Mutating a minibinder against a BlaI family regulator

A phenylalanine, the first of an adjacent pair, marks the site studied here on a bacterial BlaI family transcriptional regulator. The starting minibinder has 69 residues in three helices, and each of them reaches this aromatic ring. No assay lies behind what follows: the structures and all effects on binding are model predictions.

Target sequence: MTNPLAHRLSRRERQIMDAVYALGQASANQVLEQMDDPPSYSSIRKLLAILEEKGHLRHIQDKQKYVYLPTQPRQNAARSAIKQVLQTFFGGNVETAVATLLSEADLELTDEQAVRLSALIDEAAGGETKNRATPSSHDRTDGHDGEEQS

Starting binder: SEEIERLLTKGFREALEIAKEHPEKGQEAAAIALKLIVIALDANPDLFYKLLSEMADAIDEIEEARRKQ

This is the structural model for those sequences.
């Protein structure tokens, strides 16, 4: 099965998905109201239909309107974006990326932030056999397969 | 606060512009952008995901520019 988030979205498609995720579920009017620099209402309706056709959204009927919901957890988008950073700037090398991020003093992180960032990078790069998409969000369920260390 | 979120967003977007315009600074700029996103998560989880989406847009642009060279 094709992972819907494995295909890159256009800029407008990402903005609409961000609005739906922020709201949890959204009608076309709610997406329009949520976006900072929205396209036309008719464009939003068209893009929602396209995103549903591509498998990124599904809808339910609420009285006389469609309400759209994401088909994948928001953490999958986060993992994909971080993986792109690793591939583009660090050649996919997790150790180099973590070392660079933690050793440079341009912007200091708290210990908790540094641990969280390292975990996001590790999950994005390497979650094959023990891949649960929990460390990229605050809604962690305990994954106890030997790679989950808090 | 809204001011902290505004400053984080501004710094993040500046780091992405550096990464686009100065390939030799790409790793450093990407590192700064990721740090700002993690800090943004503490301020507003929705901002965290919004900035990640913007980073994906920026990477698409960088990859396209590299193909044209």
């Amino acid at each position: 099965m094709t992972n819907p988030l494995a295909h890159r979205l256009s800029r407008r498609e990402r903005q609409i998905m961000d609005a739906v995720y922020a709201l949890g579920q959204a009608s076309a009017n709610q997406v329009l109201e949520q976006m900072d620099d929205p396209p036309s209402y008719s464009s939003i309706r068209k893009l929602l239909a396209i995103l549903e056709e591509k498998g990124h959204l599904r809808h339910i009927q609420d009285k006389q309107k469609y309400v759209y919901l994401p088909t994948q957890p928001r953490q999958n988008a986060a993992r994909s974006a971080i993986k792109q950073v690793l591939q583009t700037f660090f050649g996919g090398n997790v150790e180099t990326a973590v070392a660079t991020l933690l050793s440079e003093a341009d912007l200091e992180l708290t210990d908790e932030q540094a641990v969280r960032l390292s975990a996001l990078i590790d999950e994005a790069a390497g979650g094959e056999t023990k891949n649960r998409a929990t460390p990229s969000s605050h809604d962690r369920t305990d994954g106890h397969d030997g790679e989950e260390q808090s | 606060s809204e001011e902290i979120e505004r400053l984080l967003t501004k710094g993040f977007r500046e780091a992405l512009e550096i990464a686009k315009e100065h390939p030799e600074k790409g790793q450093e700029a990407a590192a700064i952008a990721l740090k700002l996103i993690v800090i943004a998560l503490d301020a507003n989880p929705d901002l965290f995901y919004k900035l990640l989406s913007e980073m994906a847009d920026a990477i698409d642009e960088i990859e396209e520019a590299r193909r044209k060279q």

Binder helix 2 runs from target F89 and F90 past L101, L107 and L109. Helix 3 lies along target A78 to T88 and also meets R11, R14 and D18. Each step mutates the current lead, initially the starting binder, and is compared with it.

Step 1. A30G+K35N is predicted to diminish binding, and the model cannot place the variant reliably. Binder A30 rests against target F89 and F90, while K35 lies along target L101, L107 and L109 and hydrogen-bonds to the nearby backbone. Glycine removes a methyl group and favors helices less, and asparagine lacks lysine's reach, so either could be responsible.

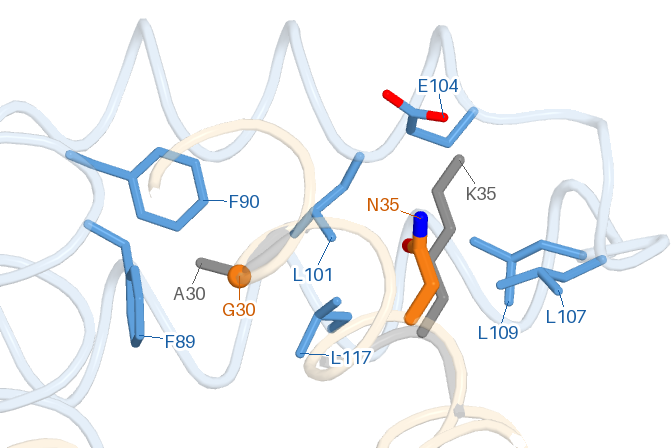
K35N and A30G near target F89, F90, L101 and L107, with old side chains in gray, new ones in orange and target residues in blue. Here and below, any dashes link polar atoms that lie close in one sampled model; the description keeps to bonds found in a majority of the models.

Step 2. L34W+L52W is less likely to bind, by the model, and has no dependable bound structure. Binder L34 touches target V85, and L52 sits against target A78 and A81. Tryptophan keeps these positions hydrophobic, but its rigid double ring may need more room than one or both offer.

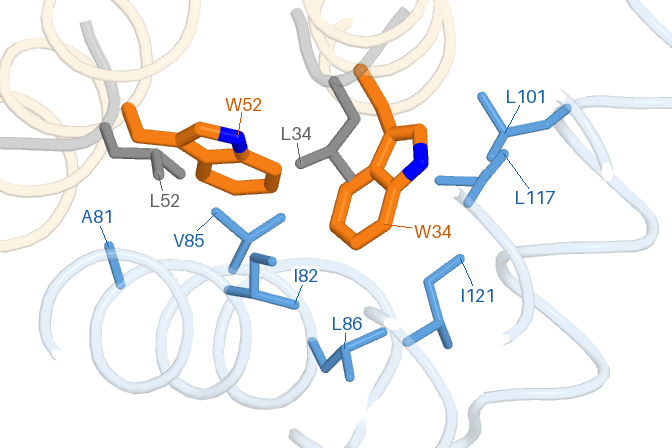
L34W and L52W with target A81, I82, V85 and L101.

Step 3. K35P+D46W+E63K is predicted to diminish binding, again with an uncertain placement. Proline disrupts helices and cannot make the backbone hydrogen bonds of the K35 side chain. The other mutations remove the acids that pair with target R74 and R8, leaving several plausible causes.

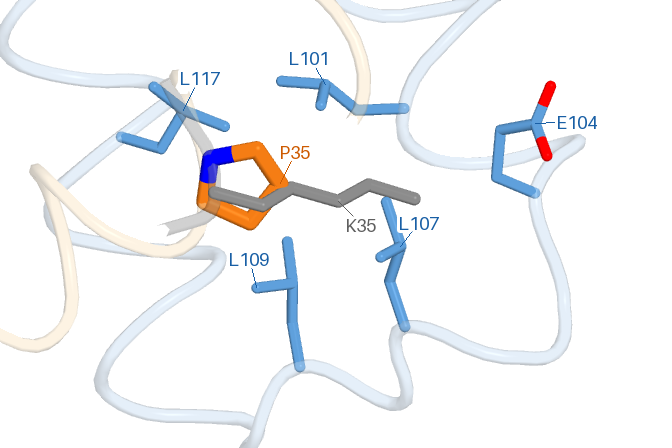
K35P with target L101, E104, L107 and L109.

Step 4. With A31K+L52I, the binder is less likely to bind, by the model, which settles on no arrangement. Lysine puts a long, charged chain where binder A31 meets target L101. Isoleucine is milder, although branching next to the backbone could alter the fit against target A78 and A81.

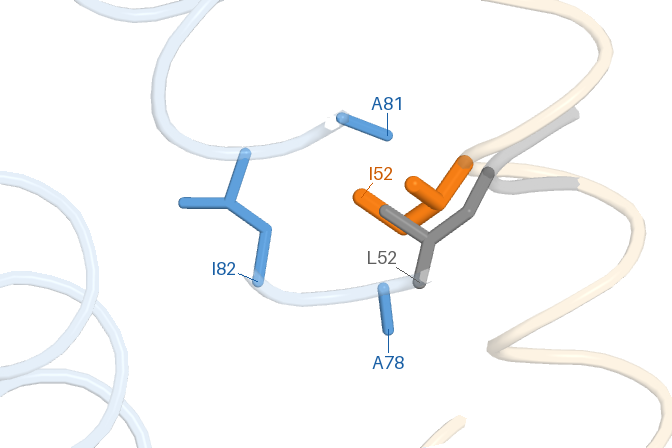
L52I with target A78, A81 and I82.

Step 5. D46F+F48M is predicted to diminish binding, and its position on the target is unresolved. Phenylalanine cannot form the salt bridge between binder D46 and target R74, and flexible methionine replaces the ring lying against target A78 and L120. Either change might loosen this end of helix 3.

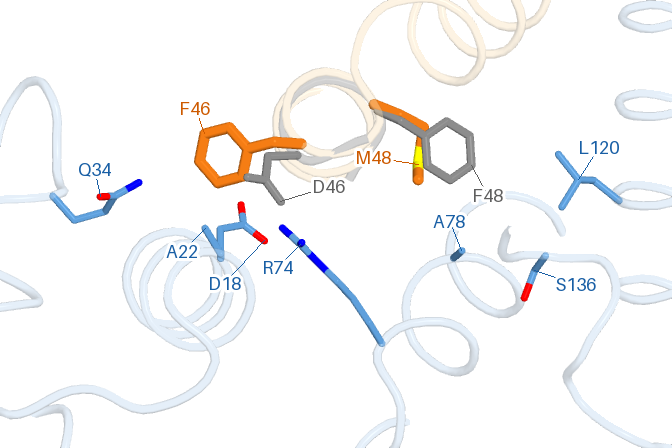
D46F and F48M, superposed on the earlier design's pose, with target A22, R74, A78 and L120.

Step 6. K35D+D60S is less likely to bind, by the model, and yields no trustworthy complex. Aspartate at binder position 35 cannot donate hydrogen bonds to backbone carbonyls and would put negative charge near target E104. Serine removes the charge that links binder D60 to target R8 and R14. The starting binder remains the current lead.

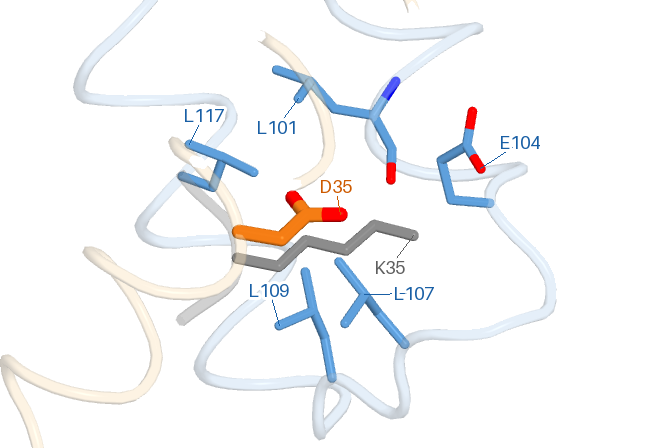
K35D with target L101, E104, L107 and L109.

Step 7. G26A+A56L is predicted to boost binding greatly and becomes the current lead. Binder G26 only grazes target F89, whereas alanine settles against it. Leucine at 56 keeps the contact with target R14 and extends to A81 and Q84. Both additions plausibly fill spare room, though their shares cannot be separated. Binder L52 also gains target I82, while the salt bridges from binder K50 to target D36 and from binder D60 to target R8 lapse.

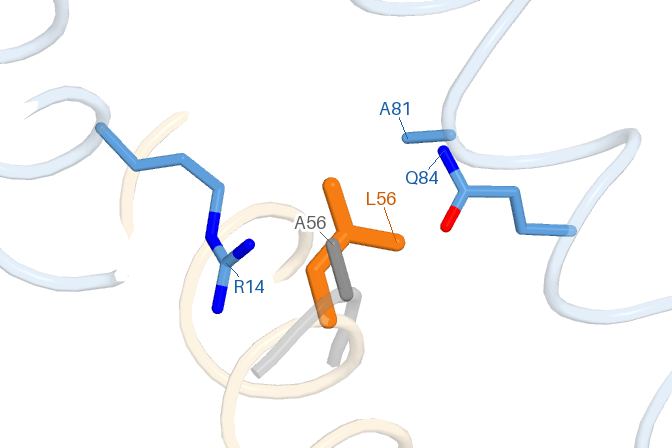
A56L with target R14, A81 and Q84.

Step 8. E28Q+I59A is predicted to diminish binding. Binder Q28 gains a contact with target E104, but shortening I59 gives up target Q84, V85 and F89, keeping only T88. Binder M55 now reaches target F89 and E63 hydrogen-bonds to target T88, while A26 loses the ring. These exchanges do not show which mutation is costly.

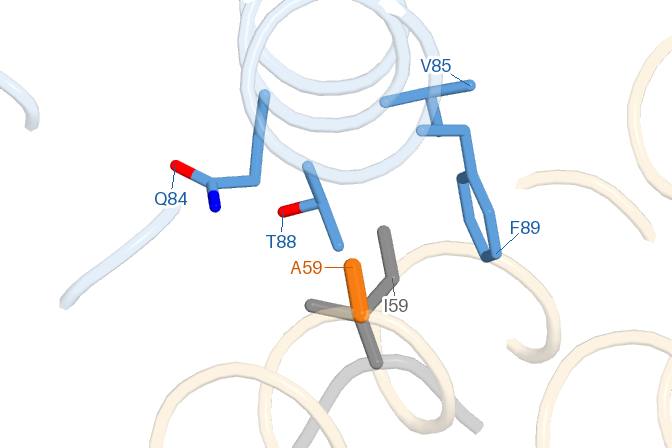
I59A with target Q84, V85, T88 and F89.

Step 9. A19G+M55L is less likely to bind, by the model. Glycine in binder helix 1 loses the contact with target F89, while leucine touches target V85 as methionine did. Binder Y49 and L52 also slip from target A78 and I82, respectively. A less complete cover for the ring, or a shifted helix 3, could explain the decline.

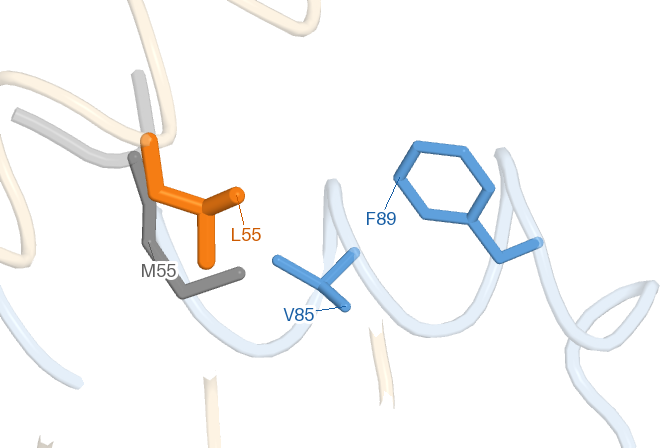
M55L with target V85 and F89.

Step 10. A30Y+A31L is predicted to diminish binding sharply, leaving no credible bound arrangement. These binder alanines lie directly against target F89, F90 and L101. Where a methyl group already reaches the target, larger side chains probably hold the helix away.

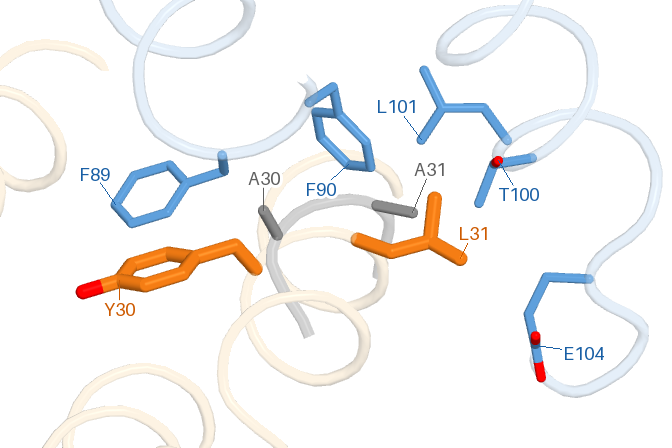
A31L and A30Y with target F89, F90, T100 and L101.

Step 11. A30I+K35W is much less likely to bind, by the model, and the binder moves on the target. Isoleucine still touches target F89 and F90, and tryptophan covers target L101, L107 and L109, but lysine's hydrogen bonds to the target backbone disappear. Binder A19, L36 and V38 also lose contacts. Hydrophobic bulk appears to be a poor substitute for the original fit.

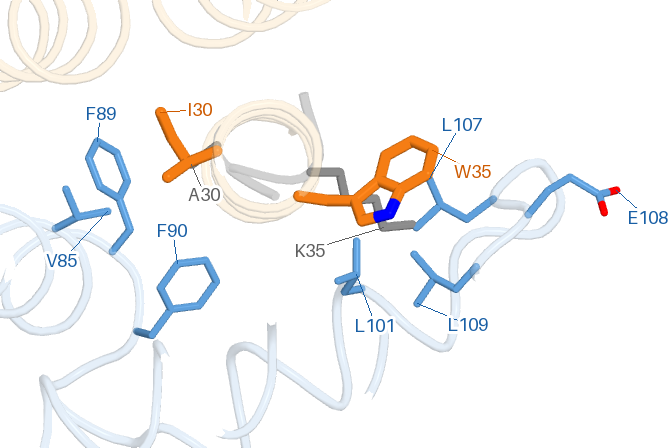
K35W and A30I with target F89, F90, L101, L107 and L109.

Step 12. L34S+E61L is predicted to diminish binding severely, and no reliable complex emerges. Small, polar serine replaces the leucine that meets target V85, while the second mutation removes the salt bridge from binder E61 to target R11. Either loss may matter.

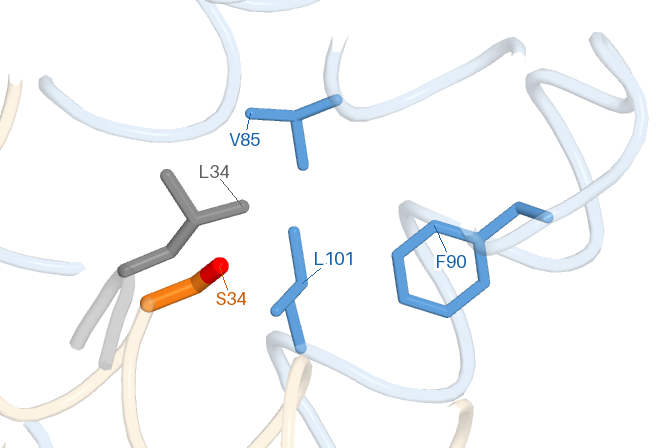
L34S with target V85, F90 and L101.

Step 13. A30L+I39R+I59T is far less likely to bind, by the model, which cannot position it with confidence. Leucine again enlarges binder position 30 beside target F89 and F90. Arginine brings charge to target L107 and L109, and threonine offers less hydrophobic surface around target V85. Crowding at 30 would agree with steps 10 and 11, but is not isolated.

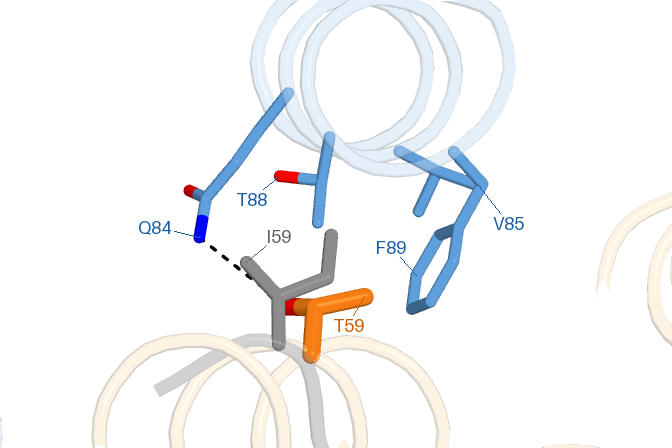
I59T with target Q84, V85, T88 and F89.

Step 14. V38I+I39K+I59A is predicted to leave binding about unchanged and is not kept. Binder I38 retains target Q113 and L117. Binder K39 still lies along target L107 and L109 and adds hydrogen bonds to target Q113 and the E108 backbone, so this position can accommodate a positive charge. Binder A59 touches only target T88, and Q27 loses its hydrogen bond to the target F89 backbone. Gains and losses may cancel.

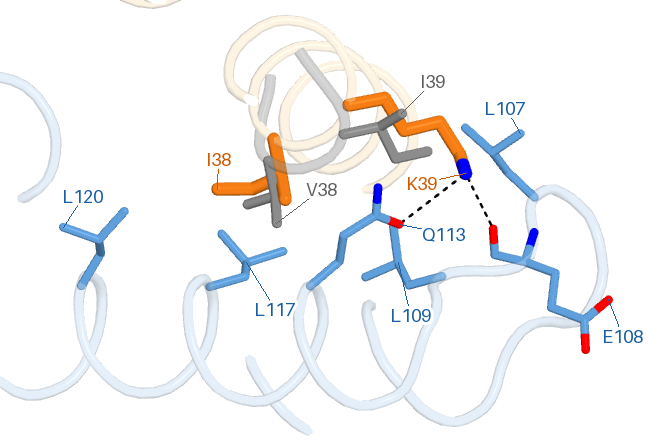
V38I and I39K with target L107, E108, L109, Q113 and L117.

Step 15. L7E+V38I is predicted to boost binding and becomes the current lead. Neither residue at binder position 7 steadily touches the target, and I38 meets the same target Q113 and L117 as valine. Binder Y49 and L52 even lose target A78 and I82. The contacts do not explain the gain, although isoleucine's extra carbon may fit more snugly.

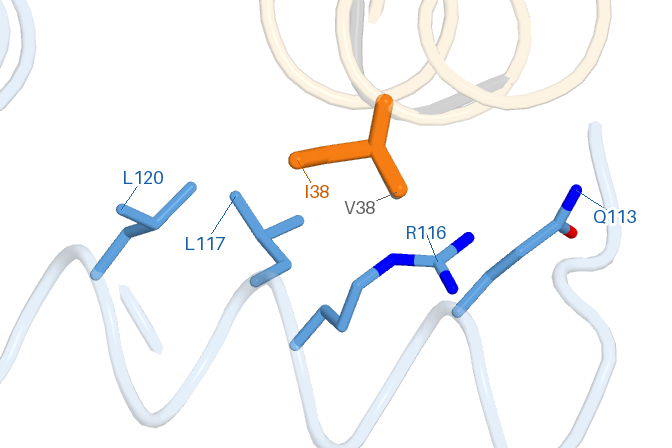
V38I with target Q113, R116, L117 and L120.

Step 16. E28K+D42F is predicted to diminish binding substantially. Lysine removes a like-charge pairing between binder E28 and target E104, yet merely brushes target T100 and A105. Phenylalanine forfeits both the hydrogen bond to target Q113 and the salt bridge to target R116, with nothing steady in return. Binder K35 also loses its hold on target L109 and the L107 backbone, suggesting that this part of helix 2 loosens.

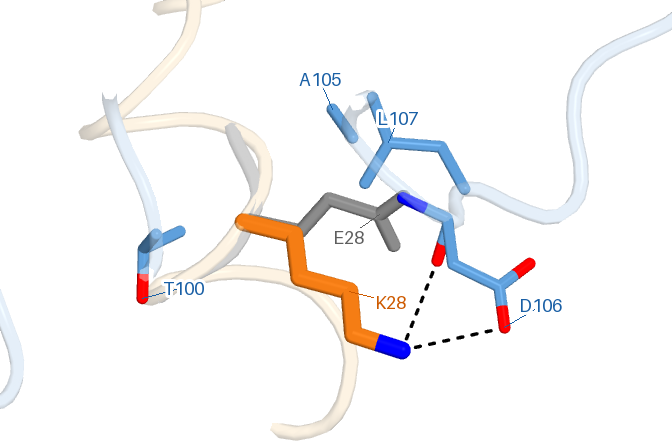
E28K, with the old binder superposed on the new pose, near target T100, A105, D106 and L107.

Step 17. S53K+D57Y is much less likely to bind, by the model. Binder S53 hydrogen-bonds to target D18, whereas lysine puts positive charge beside target R14. Tyrosine loses the D57 salt bridge to that arginine and finds no steady partner. Binder L56 and D60 lose it too, so repulsion and lost pairing probably unsettle the whole patch.

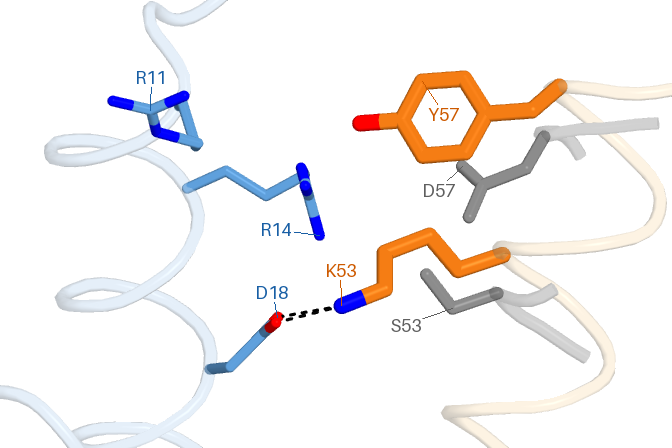
D57Y and S53K with target R11, R14 and D18.

Step 18. F12L+D57Q+I59A is predicted to boost binding and becomes the current lead. Binder position 12 has no steady target contact before or after. Binder Q57 trades the salt bridge for a hydrogen bond to target R14 and lies against target R11, while A59 keeps target T88 and F89. Binder I38 gains target L109 and R116, though A19 and A26 leave target F89 and L34 leaves target V85. Since I59A has now accompanied a decline, no change and a gain, it cannot take the credit on this evidence.

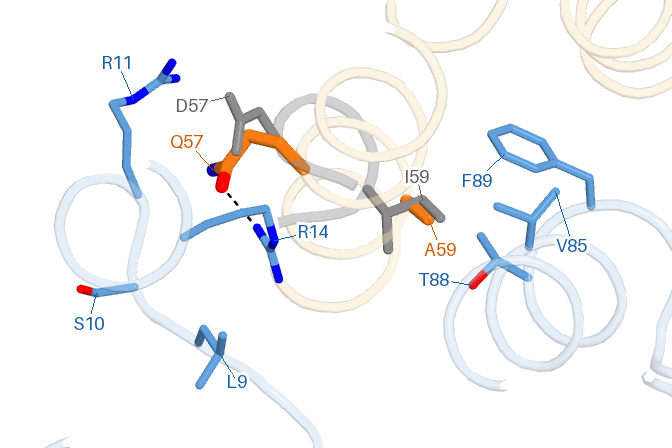
I59A and D57Q with target R11, R14, T88 and F89.

Step 19. A19T+L34A is predicted to diminish binding markedly. Threonine makes fuller contact with target F89, but alanine at binder position 34 touches target L101 instead of L117. Binder Q27 loses its hydrogen bond to the target F89 backbone, and A31 and I32 lose target T100 and E104. A cavity left by leucine, or crowding by threonine, may displace helix 2.

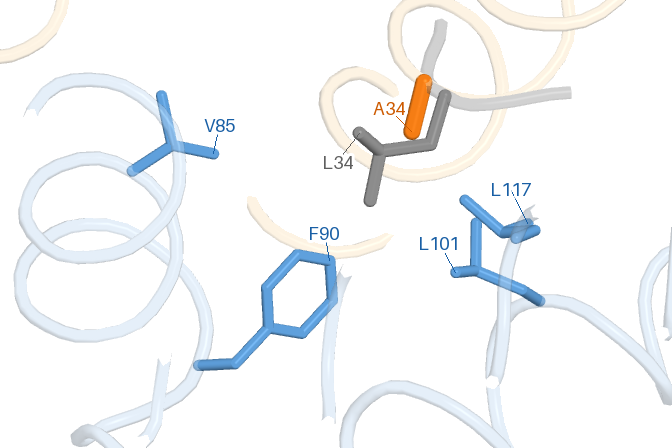
L34A with target V85, F90, L101 and L117.

The best design is that of step 18, carrying L7E+F12L+G26A+V38I+A56L+D57Q+I59A. Its interface is confidently modelled, and it is far more likely to bind than the starting binder, by the model.

Final binder: SEEIERELTKGLREALEIAKEHPEKAQEAAAIALKLIIIALDANPDLFYKLLSEMLQAADEIEEARRKQ

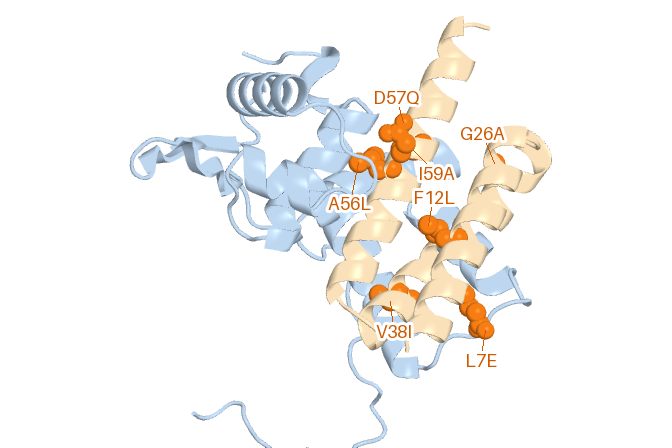
The final complex, with the target in pale blue, the binder in pale orange and side chains that differ from the start as orange spheres.

Because every step combines mutations, the preferences of this target remain inferences. On binder helix 2, the predictions favor alanine at 30 and 31, against target F89, F90 and L101, and leucine at 34; variants with larger or smaller residues at 30 or 34 all fare worse. They favor lysine at 35, whose chain covers target leucines while its tip bonds to the backbone and pairs with target E104. Aliphatic side chains suit binder 38 and 39, beside target L107, L109 and L117, though lysine at 39 appears tolerable. Binder Q27 and D42 supply hydrogen bonds to the target F89 backbone and Q113.

On helix 3, the predictions favor hydrophobic residues at 48, 52, 55 and 56, with leucine at 56 reaching target A81 and Q84; the largest gain pairs it with alanine at 26. Position 59 can be small. Acids at binder 46, 60 and 61 complement target R74, R14 and R11, serine at 53 suits target D18, and position 57 accepts aspartate or glutamine. The changes to avoid, on these predictions, are extra bulk at 30 and 31, replacement of K35, aromatic rings in place of paired acids, and positive charge beside target R14.